The target is the gamma-glutamylcyclotransferase AIG2-like domain-containing protein of a Flavobacteriales bacterium.

Target sequence: MEYYFAYGSLMDLHFMKSLGVRYENPQSGKLFGYDFQVNVMDSFNRNYGYANVTLNNETHVEGILVEIPKIDLALLDAYEGYPELYSRRKLNIQCSGENKKLESWVYLGNLNCISKRNLKLSIIQKERIKEGFEFLSEGYQKKLLNLMSEE

Starting binder sequence: MSKKEILIKKLFPLFIKFIKKRPDSGDDEEYLRKLFNFYLNLAEDIFDSHPEEFNKIDFSSKSEEELLDILIEYGDDKQARIFQRFKEFLFV

Predicted starting complex, target first:
Amino acid sequence: MEYYFAYGSLMDLHFMKSLGVRYENPQSGKLFGYDFQVNVMDSFNRNYGYANVTLNNETHVEGILVEIPKIDLALLDAYEGYPELYSRRKLNIQCSGENKKLESWVYLGNLNCISKRNLKLSIIQKERIKEGFEFLSEGYQKKLLNLMSEE
Amino acid sequence: MSKKEILIKKLFPLFIKFIKKRPDSGDDEEYLRKLFNFYLNLAEDIFDSHPEEFNKIDFSSKSEEELLDILIEYGDDKQARIFQRFKEFLFV
Repeated sequence: MEYYFAYGSLMDLHFMKSLGVRYENPQSGKLFGYDFQVNVMDSFNRNYGYANVTLNNETHVEGILVEIPKIDLALLDAYEGYPELYSRRKLNIQCSGENKKLESWVYLGNLNCISKRNLKLSIIQKERIKEGFEFLSEGYQKKLLNLMSEE
Repeated sequence: MSKKEILIKKLFPLFIKFIKKRPDSGDDEEYLRKLFNFYLNLAEDIFDSHPEEFNKIDFSSKSEEELLDILIEYGDDKQARIFQRFKEFLFV
């Protein structure tokens, strides 16, 4: 079993399951020293992008920590376009319910795929992120809603 | 056969070609089966999300590359990128 931290579209746990990922024990988690940004470029539509985490010592990213079989990393890799679009690292996730840190896989956009400007999430991406809101603090939900309401 | 079944059967050999060419796939049968089912599920999701558009298409007359172009057109951002990788890897 491996830990995986979902902070974007895979916070929709029903969608994660539909991809064949056998997650267990979902819990709220925080990635400190990073900020949520929509800056991983889509190769087809330059105004749209994907969720990412970027270094920022003053902020954190909230998401869902799950346990998955190691073989199911292949499904996450395929969905995330690893290794060309995203890479993955083990980072420490603070589990709010247990007051402990767990080392978890986190996908990060590759530097050559990152836009200097903020991009838009598609309607489907926004809906999937909102499916995970019950795991997020109210303050973080408001942060994401403000980001997603830009027009 | 239903339109969905026709689409999936035509995509079958394409998915196998792509999976066998991936540098990290190896020969593990469970690994290959999980990836194959992942690609099938993505194609079915695109089909089921666009029933009116897909009911107008004659899949039996389409080449593998034309089928990928259809999946790219109707997929969401990440779904389309996945099938664009198929096109680039197999037909470019």

All structures and binding effects described here are inferred by computation, not observed in experiments.

## Candidate 1

The starting binder, the first parent, receives p.Glu30Tyr, p.Ile82Gly and p.Gln84Ile. The original residues rest against target Ile71, Tyr79 and Phe44, respectively. Given these mutations, predicted binding drops sharply. No reliable pose emerges. Glycine may cost both packing and helix stability, but its effect cannot be separated from the others.

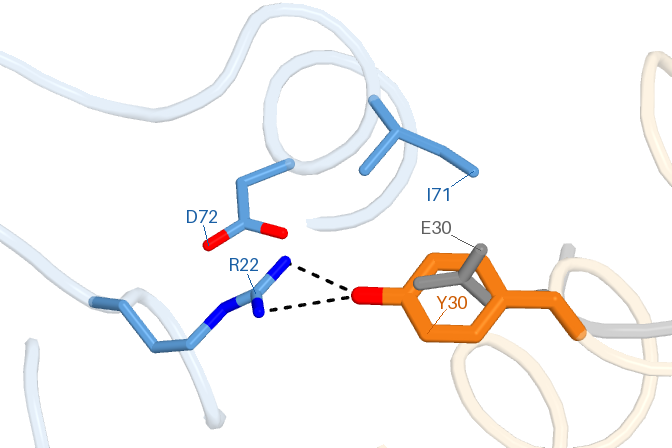
Binder p.Glu30Tyr near target Arg22, Ile71 and Asp72, with the old side chain gray, the new one orange and target residues blue. Each close-up shows one of several predicted models, with close polar atoms joined by dashes; the discussion ignores those that don't recur across predictions.

## Candidate 2

Mutations p.Tyr39Phe and p.Arg81Phe replace a tyrosine that grazes target Ala78 and an arginine lying against target Leu85. The pair is likely a setback. The binder cannot be placed with confidence, leaving the cause unresolved.

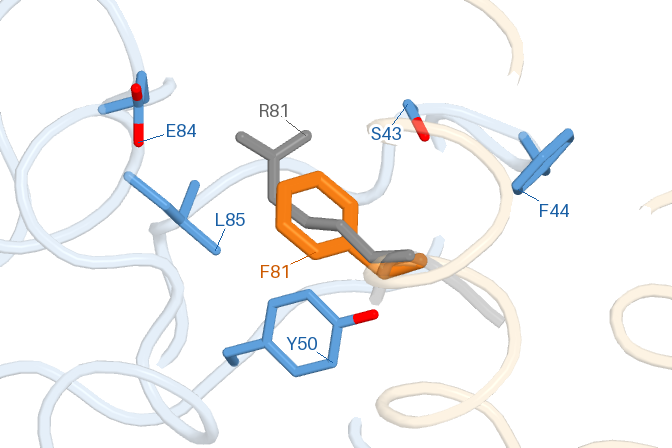
Binder p.Arg81Phe near target Phe44, Tyr50 and Leu85.

## Candidate 3

Mutations p.Glu30Ile, p.Leu35Lys and p.Ala80Leu alter residues that contact target Ile71, Ala74 and Phe44, respectively. Per the model, they probably lower affinity greatly. The pose is again uncertain, though a lysine facing a nonpolar surface is one plausible liability.

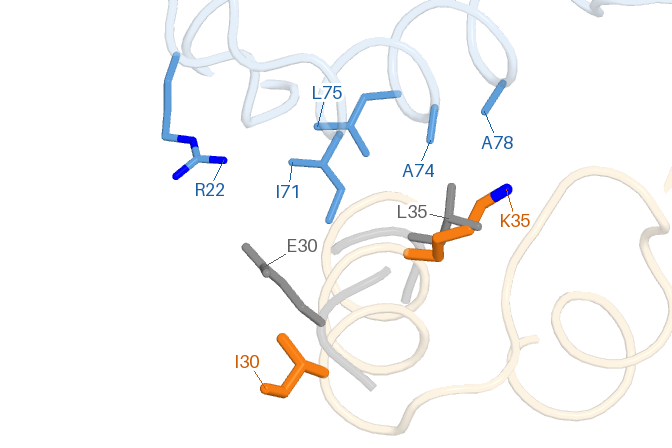
Binder p.Glu30Ile and p.Leu35Lys, superimposed on the parent's pose, near target Ile71, Ala74 and Leu75.

## Candidate 4

Mutation p.Ser49Arg changes a residue in the binder's second helix that has no consistent target contact. With it, predicted binding improves, and this candidate becomes the parent. The arginine lies near the like-charged target Arg128, while binder Arg81 gains contact with target Tyr50. These contacts do not readily explain the gain, although later structures show the long side chain reaching target Ile124.

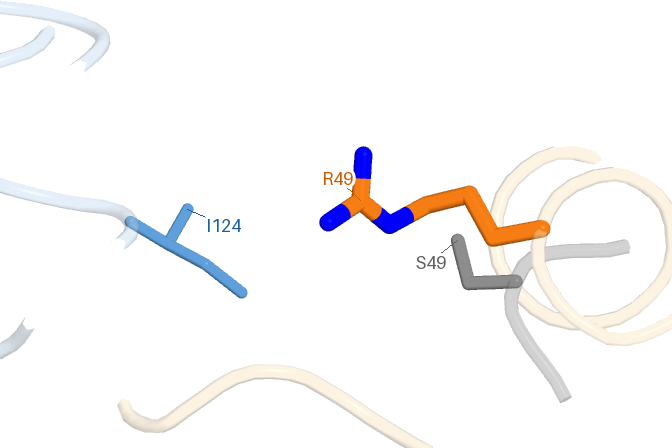
Binder p.Ser49Arg beside target Ile124.

## Candidate 5

One helical turn away, p.Asp45Ile replaces an aspartate at the fringe of target Arg128. With isoleucine installed, the design is expected to prove a superior binder, and the mutation is carried forward. Ile45 nestles against target Phe15 and Ser18. A hydrocarbon side chain probably suits this aromatic surface better than a carboxylate, which is costly to strip of water.

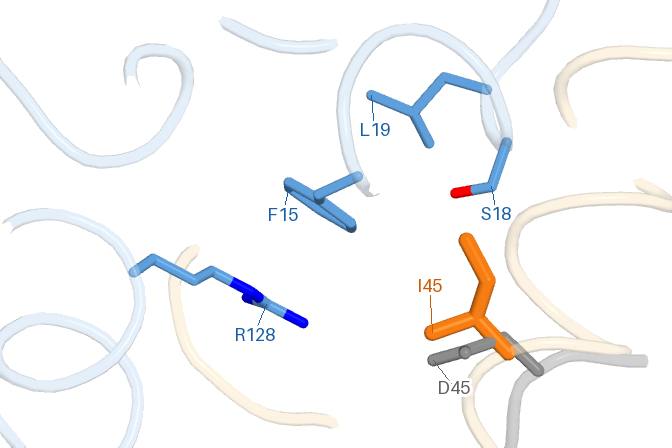
Binder p.Asp45Ile among target Phe15, Ser18, Leu19 and Arg128.

## Candidate 6

In the binder's fifth helix, p.Arg85Gln replaces an arginine that only brushes target Glu84. Predicted binding stays level, and the parent is retained. The glutamine makes no lasting contact, suggesting that the opposite charges contribute little at this separation.

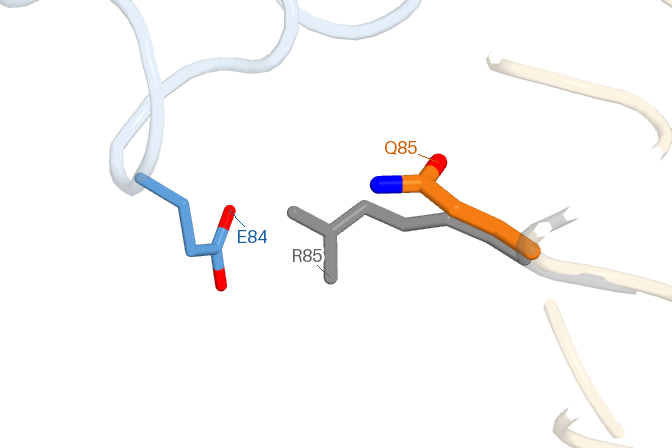
Binder p.Arg85Gln near target Glu84.

## Candidate 7

Mutation p.Arg49Trp exchanges the arginine now resting on target Ile124. It is likely a severe setback. Tryptophan still touches Ile124, and binder Arg22 loses contact with target Ala78, which hardly accounts for so large an effect. A rigid, bulky ring may fit less well here than a flexible chain.

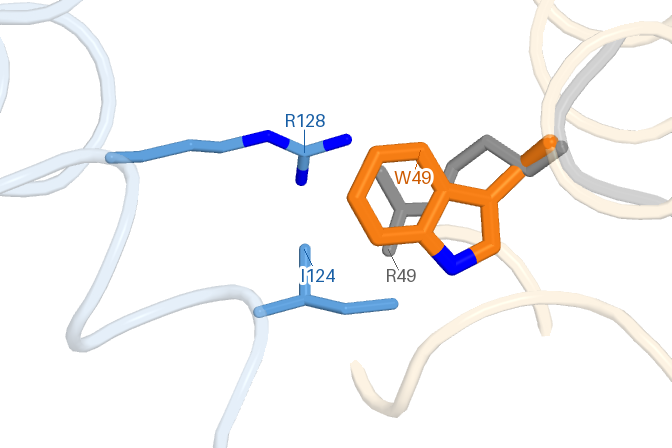
Binder p.Arg49Trp near target Ile124 and Arg128.

## Candidate 8

This candidate combines p.Gln79Glu, p.Arg81Tyr and p.Arg85Lys. In the parent, Gln79 skims target Phe15 and Arg128, Arg81 leans on target Leu85, and Arg85 lightly meets target Glu84. Per the model, the combination probably boosts affinity, and all three mutations pass into the new parent.

Binder Glu79 forms a salt bridge with target Arg128, Tyr81 spreads across target Asp42, Phe44 and Leu85, and Lys85 reaches target Phe44. In the preceding loop, binder Asp76 and Asp77 gain hydrogen bonds to target Ser122 and Tyr48, respectively. Charge pairing and broader packing could both help, but no mutation is tested alone.

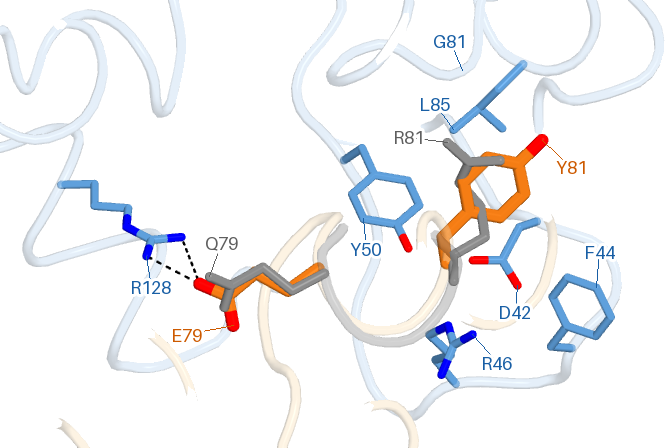
Binder p.Arg81Tyr and p.Gln79Glu with target Asp42, Phe44, Leu85 and Arg128.

## Candidate 9

Mutations p.Tyr31Trp, p.Asp76Met and p.Glu79Asp affect both ends of the interface. Binder Tyr31 contacts target Ala74, Asp76 engages target Ser122 and Ile124, and Glu79 pairs with target Arg128. With these changes, predicted binding weakens drastically. The binder adopts another pose, in which none of the new residues holds a target contact. Added bulk, a lost hydrogen bond or a shorter acid could each be responsible.

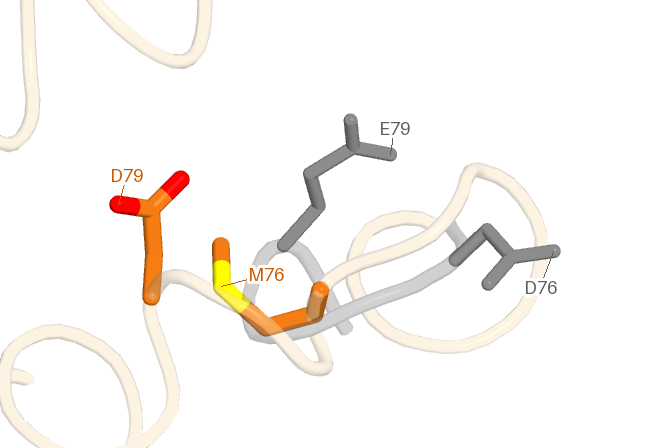
Binder p.Asp76Met and p.Glu79Asp, with the parent superimposed on the candidate's pose and no target residue near enough to draw.

## Candidate 10

Here p.Lys34Leu accompanies p.Ile82Val. Binder Lys34 lies on target Ile71 and Leu75, forms a salt bridge with Asp72 and a hydrogen bond to the Gly20 backbone, but sits near the positive target Arg22. Binder Ile82 contacts target Tyr79. With both mutations installed, the binder is predicted to be superior, and it becomes the parent.

Leu34 fits against target Arg22, Ile71 and Leu75, while Val82 preserves the Tyr79 contact. Binder Lys78 also gains a backbone hydrogen bond with target Tyr79. Relief of charge repulsion and a nonpolar fit may outweigh the lysine's lost polar bonds, although the valine could share the credit.

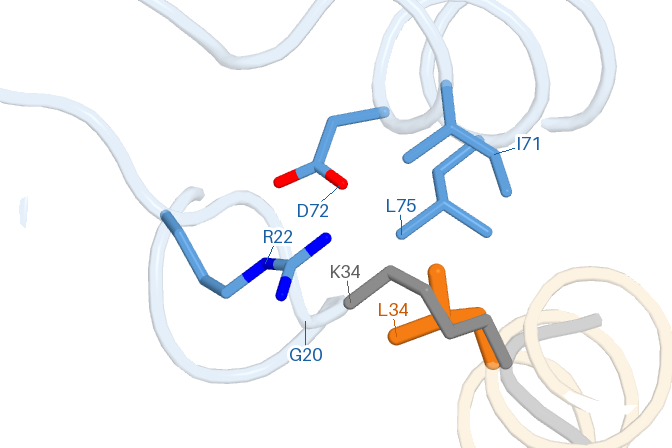
Binder p.Lys34Leu among target Gly20, Arg22, Ile71, Asp72 and Leu75.

## Candidate 11

Mutation p.Tyr31Val shrinks a side chain covering target Ile71 and Ala74. Computed binding stays level, so the parent stands. Valine keeps only the Ile71 contact, while binder Leu35 picks up target Leu75, perhaps offsetting the missing ring.

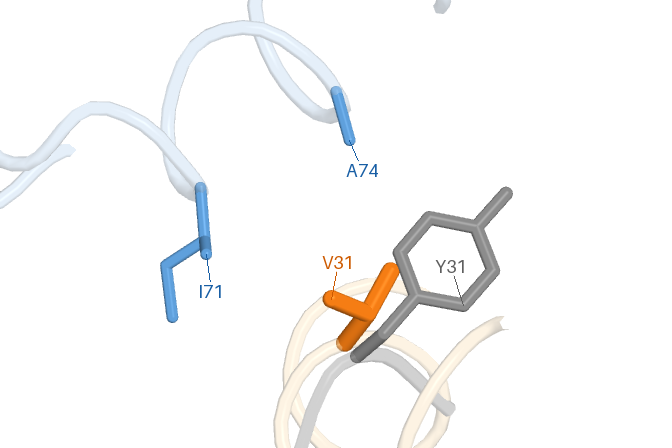
Binder p.Tyr31Val beside target Ile71 and Ala74.

## Candidate 12

Mutation p.Asp77Gly removes a loop side chain. The aspartate hydrogen-bonds to target Ser9, Tyr79 and Gln125, has a backbone hydrogen bond with Tyr48, and forms a salt bridge with Arg128. The change is likely a wash and is not kept.

Glycine merely grazes target Asp42 and Tyr50, but binder Leu42 gains target Leu19, and binder Ile72 and Ala80 gain target Phe44. This packing may compensate, or the aspartate's bonds may only just repay the cost of burying its charge.

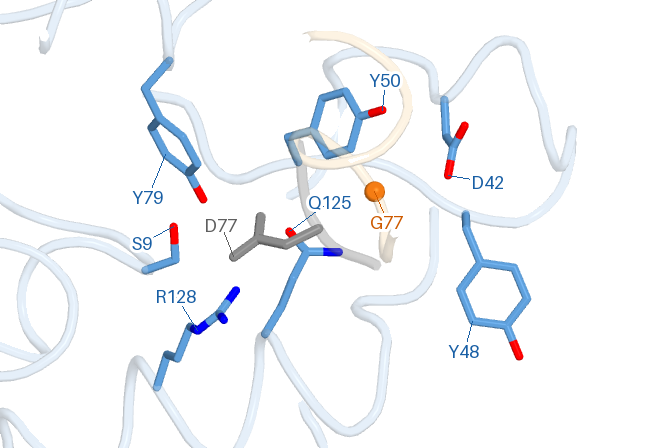
Binder p.Asp77Gly near target Ser9, Tyr48, Tyr79, Gln125 and Arg128.

## Candidate 13

Mutation p.Ile19Val trims a residue in the binder's first helix that makes no persistent target contact. Per the model, it probably does not alter affinity, and the parent remains. Valine likewise stays clear of the target.

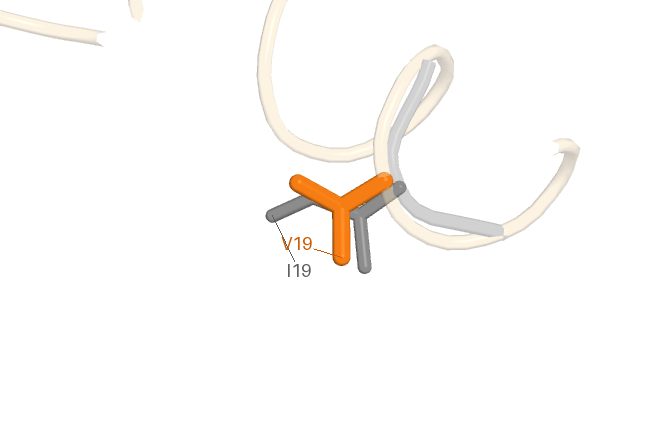
Binder p.Ile19Val, with no target residue within drawing range.

## Candidate 14

Mutation p.Pro13Glu, at a first-helix position outside the interface, joins p.Asp77Gly, which removes the aspartate bonded to target Ser9, Tyr79, Gln125 and Arg128. With both, predicted binding holds steady, and neither is adopted. Glu13 does not engage the target, and the contacts shift as in candidate 12, so the glutamate appears neutral.

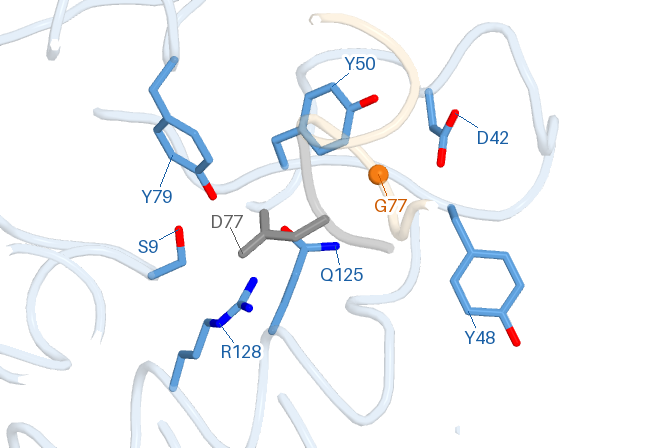
Binder p.Asp77Gly with target Ser9, Tyr79, Gln125 and Arg128.

## Candidate 15

Mutations p.Lys78Arg and p.Glu79Ile alter adjacent charges. Binder Lys78 lies among target Tyr50, Tyr79 and Tyr86 and pairs with Glu80, while binder Glu79 pairs with target Arg128. With both installed, the design is expected to prove an inferior binder.

Arg78 retains the Glu80 salt bridge but loses the Tyr86 contact and the backbone hydrogen bond. Ile79 touches target Phe15, and binder Asp76 turns from target Ser122 to Arg128. Either a poorer fit among the tyrosines or the missing glutamate could explain the decline.

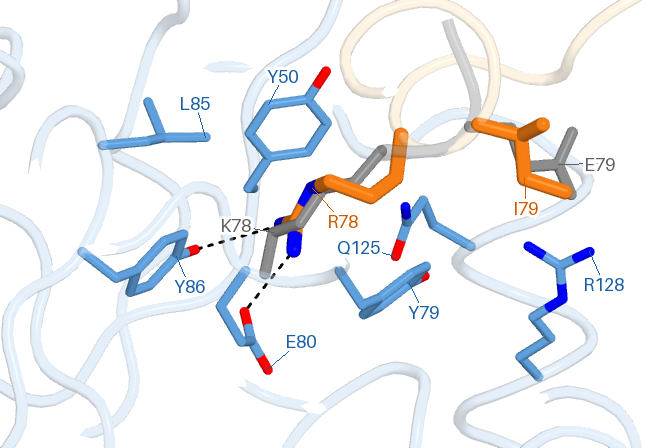
Binder p.Lys78Arg and p.Glu79Ile near target Tyr50, Tyr79, Glu80, Tyr86 and Arg128.

## Candidate 16

Together, p.Tyr31Val and p.Asp77Gly remove the ring over target Ile71 and Ala74 and the polar network around target Gln125 and Arg128. Predicted binding stays level, and the parent is unchanged. Val31 keeps Ile71, and Gly77 makes only glancing contacts. Binder Leu35 gains target Ala74 and Leu75, and binder Leu42 gains target Leu19, again suggesting compensation by neighboring residues.

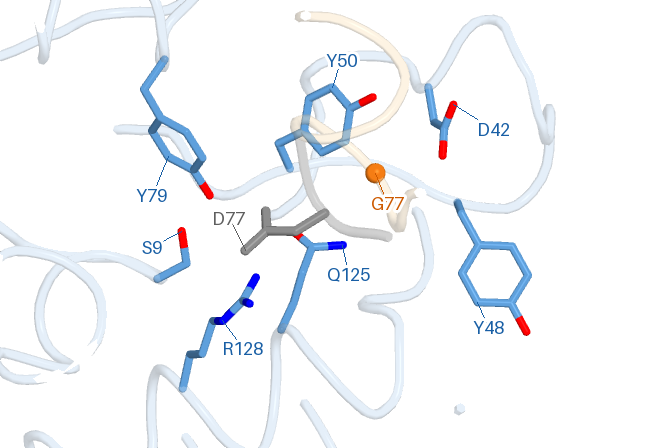
Binder p.Asp77Gly amid target Ser9, Tyr50, Tyr79, Gln125 and Arg128.

## Interface preferences

Candidate 10 is the best design overall, with a confidently modelled interface and far better predicted binding than the starting binder. It carries p.Lys34Leu, p.Asp45Ile, p.Ser49Arg, p.Gln79Glu, p.Arg81Tyr, p.Ile82Val and p.Arg85Lys.

Final binder sequence: MSKKEILIKKLFPLFIKFIKKRPDSGDDEEYLRLLFNFYLNLAEIIFDRHPEEFNKIDFSSKSEEELLDILIEYGDDKEAYVFQKFKEFLFV

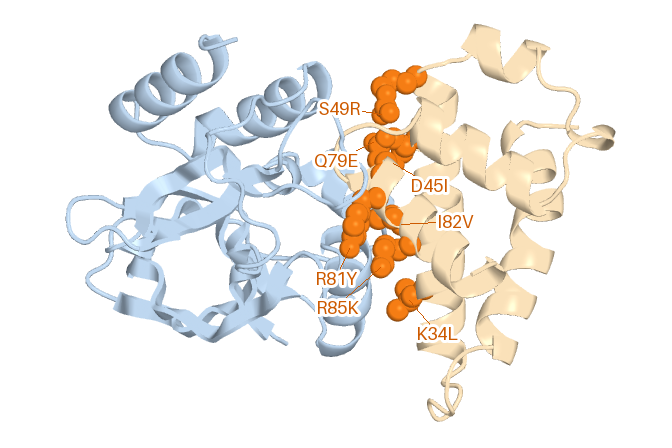
The final complex, with the target pale blue, the binder pale orange and the mutated side chains as orange spheres.

The predictions favor a nonpolar face on the binder's second helix. Leu34 covers target Ile71 and Leu75, Phe38 (never varied) covers Leu19, Leu75, Ala78 and Tyr79, and Leu42 and Ile45 meet Phe15. Beside target Ile124, binder position 49 does better with arginine than with serine or tryptophan.

In the loop and fifth helix, the favored arrangement pairs binder Asp76 with target Ser122, Lys78 with target Glu80 and its surrounding tyrosines, and Glu79 with target Arg128. Binder Tyr81 spans target Phe44 and Leu85, and Val82 rests on target Tyr79, though the evidence for these positions comes from combined mutations. Binder Tyr31 and Asp77 appear replaceable despite their contacts.

The clearest choices to avoid in the predictions are tryptophan at binder position 49 and aspartate at 45. Combinations that disturb Asp76, Lys78 or Glu79, or introduce Lys35 or Gly82, also warrant caution.